# Side-chain changes in a minibinder against an ERCC4 domain-containing protein

The target was an ERCC4 domain-containing protein.

Target sequence: MIKKSDLVIIQDTREQNPLVFKNATVEVMGLSTGDYSLKHFTDKVTIERKSLSDLLGSLGVGRERFMNEIQRMRAYEYSALVIESSLTNIYKGGWRSAITAASVVGSLQALSSKYGIHVFFADNSGLVADMVEGLLYHFLRKQHEYLERIKPYLVNS

Starting binder: MRTPFPPREETERLMAKAAPFAGEYARKHGFTPEQEDLMTFEYVFFRLGYTIAEAKEARRRAQ

Predicted structure:
């Protein structure tokens, strides 16, 4: 069974405050979509990291750009949005824009239901890193399972 | 109706993309270069949703 230490995570060149992963190796490369991906699979899996502030901007004045990004993420075999916040924190509100907490949560639900984008919450950068590492680990694990299913047919032929 | 096999050129592109990953796995397990190529080919077809039998048929036609 592969381990999380077998991961080589691709970090986008534009990530100014990089996540610190407990197990994985990191290589830096420009990604067309998202902030984190996996070596050999940069066109197949992508994870977008988003603060609550960035999310509010994306649902407001940045909506057109954000929806274009969502359409690009739909082309990936696996794509996820990891929000650096919690549902509790979102429902507290307290931001300047007129966007309601209910509208924020509804928009995230629609990303999942309508566009098939996986949505996760993590309260801080350490937990965001753990989430991103785990999502990429399970993606890589699935690819190794394919190879393991092929292996007997090569040995026994 | 089953989706037709991809054209030869598309298969070659997919193999080139998969080869660094599938080849590394094959070499770690002591497979020959011929087995490495077979593994890469079948891995590409698995990712497209084909069965082992379908991948073998596609390989036979590509030869």

All structures and effects on binding were computed by a predictive model, and none was measured.

## Step 1: Ala22Ser and Ile52Ser

In the starting binder, the first reference, Ala22 in helix 1 grazed target Leu147, and Ile52 in helix 3 rested on target Tyr153. The two mutations were predicted to weaken binding greatly. No reliable complex emerged, perhaps because small, polar serine could not cover the tyrosine ring, though either mutation could have been responsible.

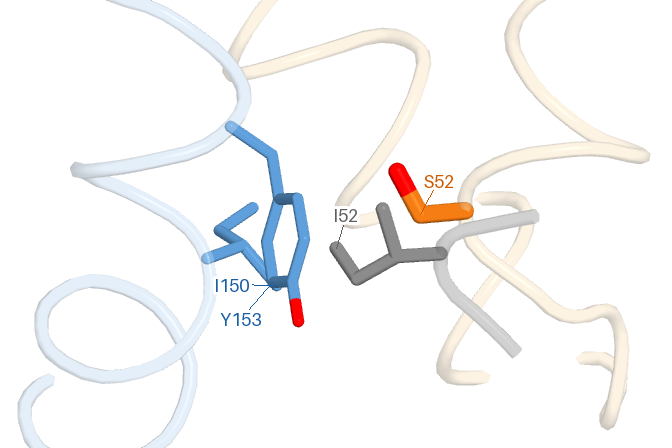
Ile52Ser beside target Ile150 and Tyr153, with the old side chain gray, the new one orange and target residues blue. Only one of the repeated predictions is pictured each time, with dashes for its possible hydrogen bonds; the text follows the consensus of the predictions, so the two can differ.

## Step 2: Tyr25Phe and Lys56Tyr

Binder Tyr25 in helix 1 lay against target Leu147 and Glu148, hydrogen bonding to the latter, while Lys56 in helix 3 brushed target Tyr153. This pair was expected to hurt badly. The binder could not be placed with confidence. Losing the hydroxyl at 25 or adding a ring at 56 might explain this.

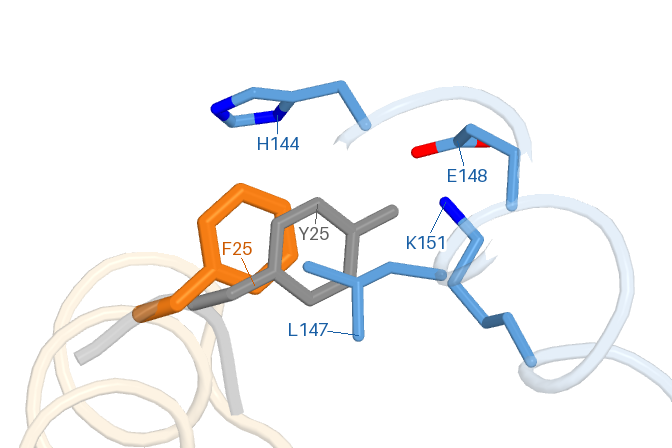
Tyr25Phe, overlaid on the reference pose, with target His144, Leu147, Glu148 and Lys151.

## Step 3: Arg47Gly, Ile52Pro and Lys56Arg

Binder Arg47 in helix 2 formed a salt bridge with target Glu77 and touched target Phe41, Tyr146 and the like-charged Lys44. Binder Ile52 met target Tyr153, as did binder Lys56, faintly. Predicted binding fell steeply, leaving no dependable pose. Glycine removed the salt bridge, and both glycine and proline may have destabilized their helices.

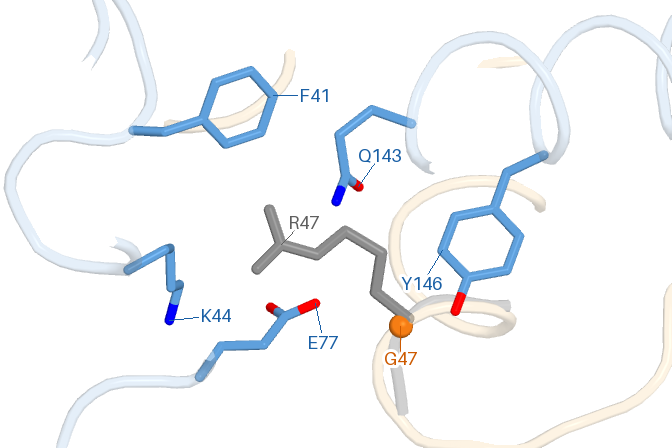
Arg47Gly, overlaid on the reference pose, with target Phe41, Lys44, Glu77 and Tyr146.

## Step 4: Pro20His

Binder Pro20 in helix 1 only just reached target His40. Histidine here was predicted to weaken binding, and the binder's placement became uncertain. So marginal a contact did not explain the result.

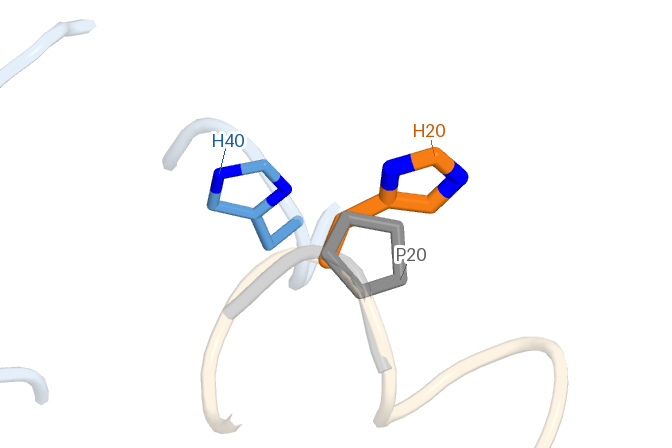
Pro20His beside target His40.

## Step 5: Phe31Ala, Phe46Leu and Ile52Met

Binder Phe31, in a loop, touched target Lys151 and Val155. Phe46 in binder helix 2 covered target Tyr146, Arg149 and Ile150, and binder Ile52 met target Tyr153. Together the mutations were predicted to strengthen binding greatly, and this variant became the reference.

Met52 reached target Arg149 and Ile150 as well as Tyr153, Leu46 kept target Tyr146 and Ile150, and Ala31 merely grazed target Val155. Binder Gln35 also settled against Val155. Flexible methionine may have followed the target helix better than branched isoleucine, but its contribution was not isolated.

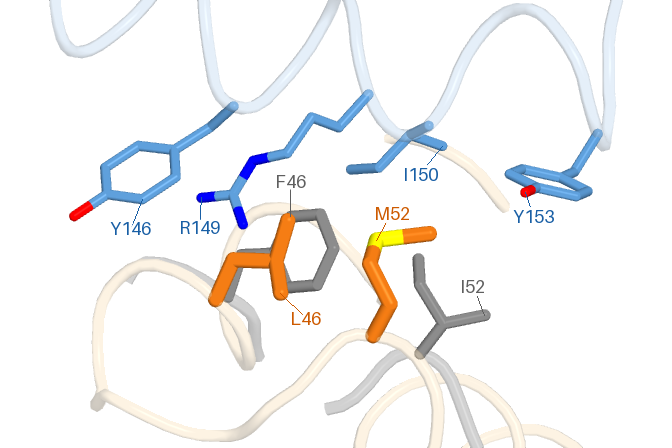
Phe46Leu and Ile52Met with target Tyr146, Arg149, Ile150 and Tyr153.

## Step 6: Tyr43Phe

Binder Tyr43 in helix 2 lay against target Gln143, Tyr146 and Leu147 and hydrogen bonded to Gln143. Removing its hydroxyl was expected to hurt severely. No trustworthy complex remained. The hydrogen bond may have mattered in this particular sequence, although the contacts hardly explained so large an effect.

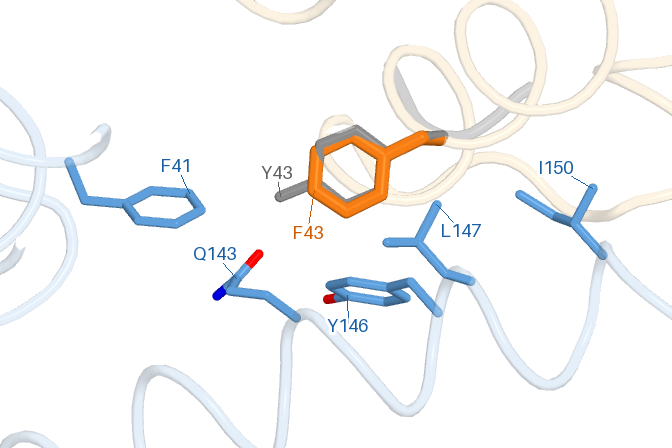
Tyr43Phe, overlaid on the reference pose, with target Gln143, Tyr146 and Leu147.

## Step 7: Phe21Val, Glu42Phe and Leu46Phe

Binder Phe21 in helix 1 sat among target His40, Phe41, Leu140, Gln143, His144 and Leu147. In binder helix 2, Glu42 touched target Ile150, and Leu46 touched target Tyr146 and Ile150. The prediction was weaker binding.

Val21 retained only target His40 and Phe41, Phe42 found no new partner, and Phe46 added target Arg149. Valine was probably too short to span the target's loop and helix, though the other mutations may have contributed.

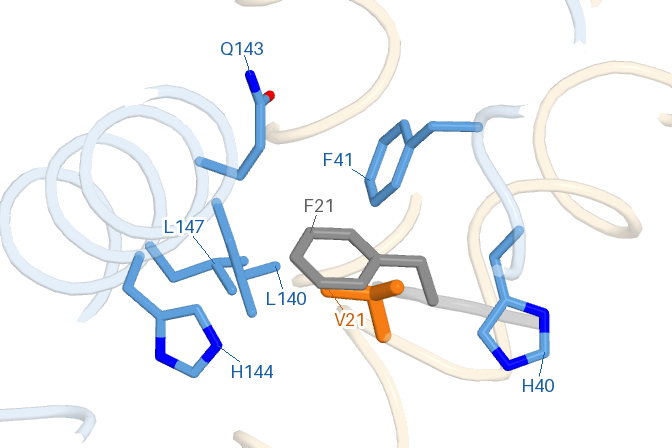
Phe21Val with target His40, Phe41, Leu140, Gln143, His144 and Leu147.

## Step 8: Ala31Phe and Leu38Arg

Binder Ala31 skimmed target Val155, and Leu38 in helix 2 leaned on target Leu154. These mutations were expected to help, and both entered the reference.

The restored Phe31 met target Lys151 and Leu154. Arg38 still touched Leu154 and hydrogen bonded to target Ser157, while binder Glu24 gained a hydrogen bond to target His40. The benefit could have come from the ring's packing, from arginine's combination of a nonpolar stem and a polar tip, or from both.

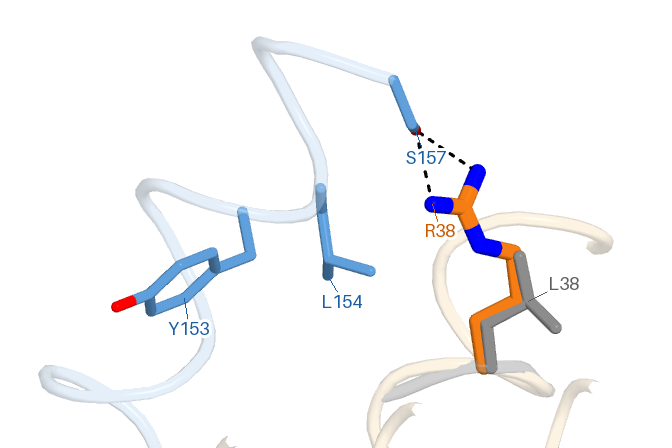
Leu38Arg with target Tyr153, Leu154 and Ser157.

## Step 9: Glu24Asp, Tyr25Asn and Leu46Gln

Binder Glu24 in helix 1 hydrogen bonded to target His40. Its neighbor Tyr25 spanned target His144, Leu147, Glu148 and Lys151, and binder Leu46 covered target Tyr146, Arg149 and Ile150. A large loss of binding was predicted, with no settled pose. The shorter side chains at 24 and 25 may have missed their partners, and glutamine put a polar group against a largely nonpolar patch.

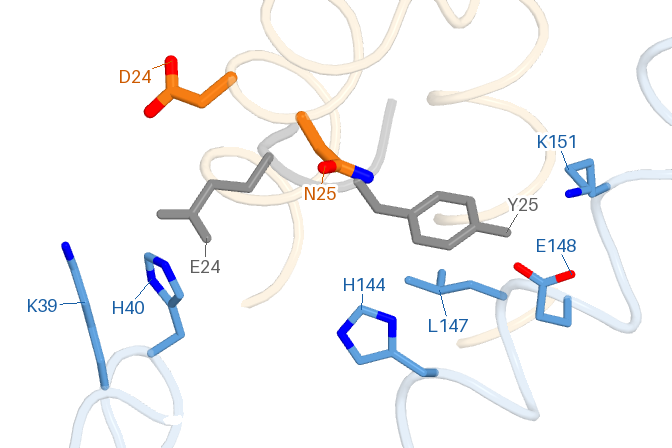
Tyr25Asn and Glu24Asp, overlaid on the reference pose, with target Lys39, His40, Leu147 and Glu148.

## Step 10: Tyr25Asp and Arg47Gln

Binder Tyr25 lay along the target helix, hydrogen bonding to its Glu148. Binder Arg47 paired with target Glu77, hydrogen bonded to target Gln143 and touched target Tyr146. Replacing both was expected to hurt greatly. The model gave no convincing arrangement. Aspartate might have been repelled by Glu148, and neutral glutamine could not preserve the salt bridge.

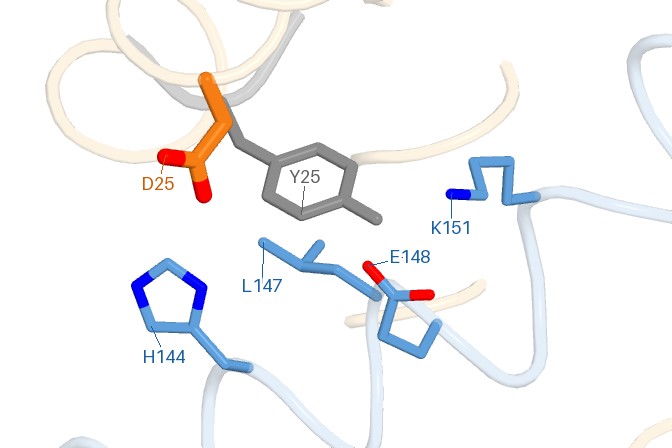
Tyr25Asp, overlaid on the reference pose, with target His144, Leu147, Glu148 and Lys151.

## Step 11: Met39Leu

Binder Met39 in helix 2 nestled among target Leu147, Ile150, Lys151 and Leu154. Leucine was predicted to strengthen binding and was carried into the reference.

Leu39 kept the nonpolar partners and gave up target Lys151, which binder His29 now touched. Leucine may have fitted this patch more snugly, with less flexibility to lose on binding.

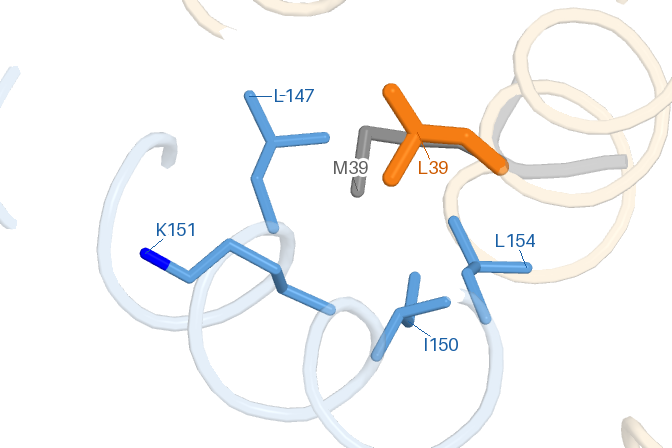
Met39Leu with target Leu147, Ile150, Lys151 and Leu154.

## Step 12: Phe21Leu, Glu24Arg and Tyr25Asn

Binder Phe21 bridged the target's loop and helix, and binder Tyr25 lay along that helix. Binder Glu24 now formed a salt bridge with target Lys39 besides its hydrogen bond to target His40. Modelled binding was far weaker, and the pose was unreliable. Plausible causes were the loss of both aromatic rings and a positive charge facing Lys39.

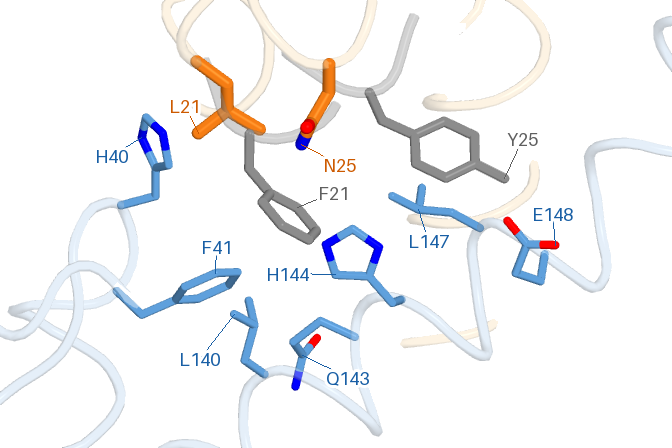
Phe21Leu and Tyr25Asn, overlaid on the reference pose, with target His40, Phe41, Leu147 and Glu148.

## Step 13: Tyr43Phe

In the current reference, binder Tyr43 still hydrogen bonded to target Gln143 and touched target Tyr146 and Leu147. Predicted binding was essentially unchanged by the mutation, and the reference kept tyrosine.

Phe43 rested against the same residues without the hydrogen bond. The contrast with step 6 suggested that the intervening mutations at 31, 38 and 39 had made the hydroxyl dispensable.

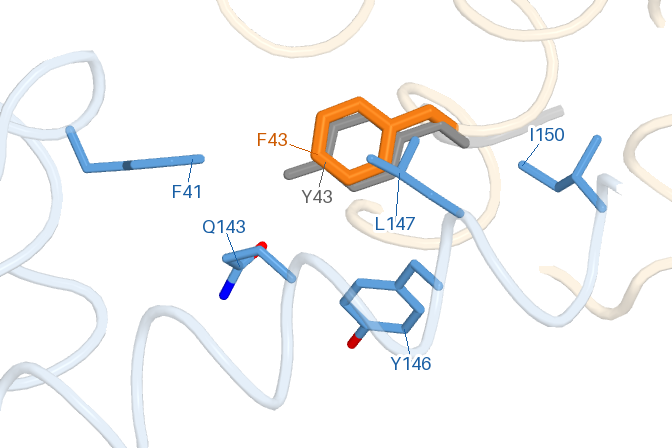
Tyr43Phe with target Gln143, Tyr146 and Leu147.

## Step 14: Phe21Ala and Glu42His

Binder Phe21 contacted target His40, Phe41, Leu140, Gln143 and Leu147, while binder Glu42 touched target Ile150. The pair was expected to hurt. Ala21 reached only target Phe41, whereas His42 stayed on Ile150. As in step 7, the space vacated by the ring was the likelier cause.

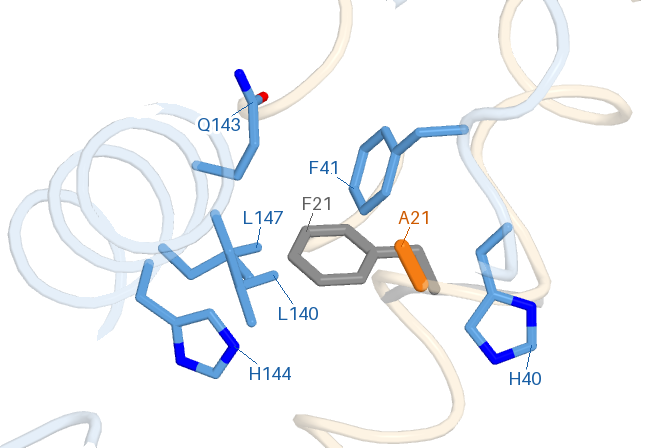
Phe21Ala with target His40, Phe41, Leu140, Gln143 and Leu147.

## Step 15: Leu39Val, Leu46Gly and Lys56Arg

Binder Leu39 touched target Leu147, Ile150 and Leu154, binder Leu46 covered target Tyr146, Arg149 and Ile150, and binder Lys56 grazed target Tyr153. The combination was predicted to weaken binding sharply.

Val39 kept only Ile150, Gly46 scarcely reached Tyr146 and Arg149, and Arg56 made no lasting contact. Thinner nonpolar packing probably outweighed a new salt bridge between binder Glu42 and target Arg149.

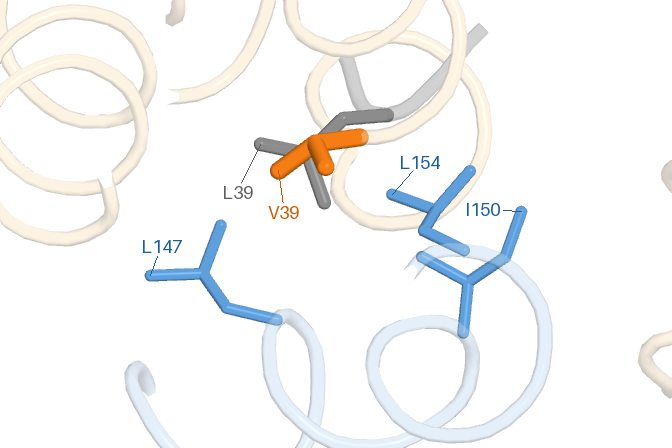
Leu39Val with target Leu147, Ile150 and Leu154.

## Step 16: Phe21Ile and Arg47Phe

Binder Phe21 sat between the target's loop and helix, and binder Arg47 engaged target Glu77, Gln143 and Tyr146. Much weaker binding was expected, and the binder found no well-defined position. Phenylalanine could not supply arginine's salt bridge or hydrogen bond, and isoleucine may have filled the ring's space poorly.

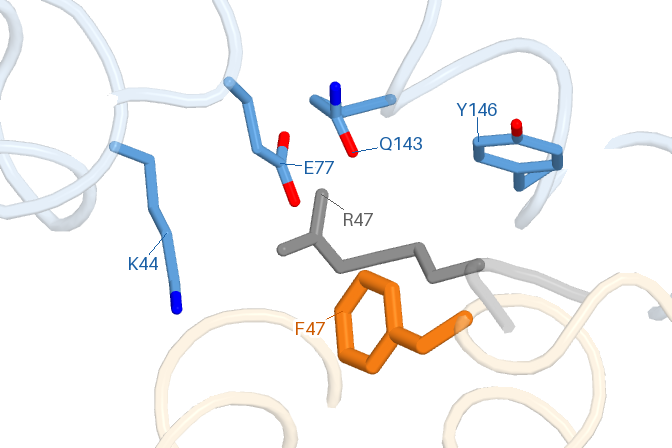
Arg47Phe, overlaid on the reference pose, with target Lys44, Glu77, Gln143 and Tyr146.

## Step 17: Gln35Tyr and Leu39Val

Binder Gln35 in helix 2 hydrogen bonded to the backbone of target Leu154, and binder Leu39 met target Leu147, Ile150 and Leu154. These mutations were expected to hurt heavily. No credible complex was obtained. Bulky tyrosine may have disrupted the backbone bond, and valine was probably too short, as in step 15.

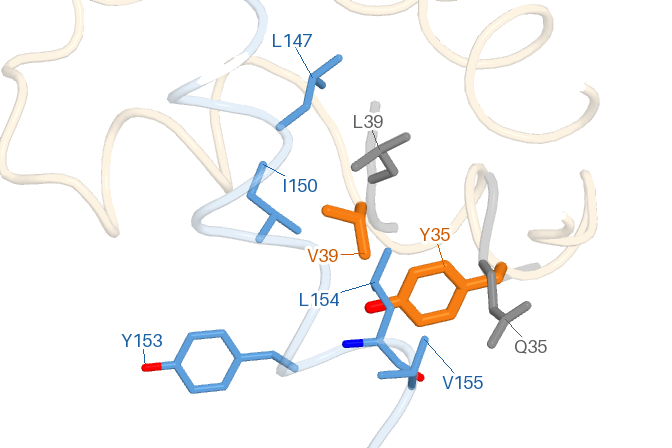
Leu39Val and Gln35Tyr, overlaid on the reference pose, with target Leu147, Ile150, Leu154 and Val155.

## What the target wants from a binder

The best design was the reference from step 11. It carried Leu38Arg, Met39Leu, Phe46Leu and Ile52Met and was predicted to bind far more strongly than the start.

Final binder: MRTPFPPREETERLMAKAAPFAGEYARKHGFTPEQEDRLTFEYVFLRLGYTMAEAKEARRRAQ

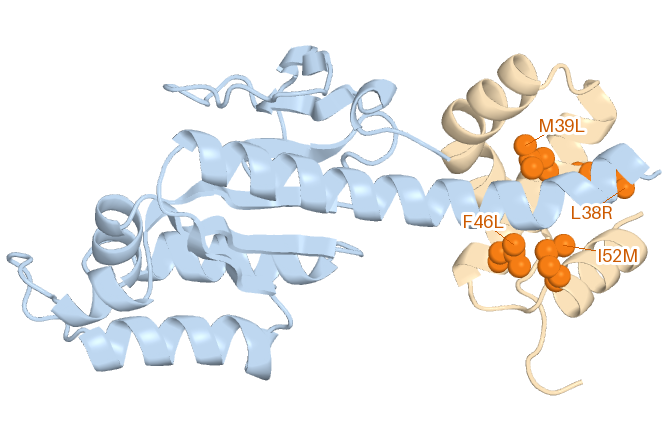
The final complex, with the target pale blue, the binder pale orange and side chains that differ from the start as orange spheres.

The predictions favored broad nonpolar coverage of the target helix from Leu140 to Leu154. On the binder, that meant aromatic rings at 21, 25 and 43, leucine at 39 and 46, and methionine at 52, with Phe31 and Arg38 near the helix's end. Only Met39Leu was shown to help predicted binding on its own, and the value of the Tyr43 hydroxyl depended on the surrounding sequence.

Around this core, the favored design paired binder Arg47 with target Glu77 and Gln143, binder Glu24 with target Lys39 and His40, and binder Lys17 with target Asp43. Binder Tyr25 hydrogen bonded to target Glu148, and binder Gln35 to the target backbone.

The predictions disfavored histidine at binder position 20 and variants that shrank 21 or 39, replaced Tyr25 or Arg47, or put glycine or glutamine at 46, or serine or proline at 52. Apart from Pro20His, these mutations came in combinations, so their individual costs remained inferences.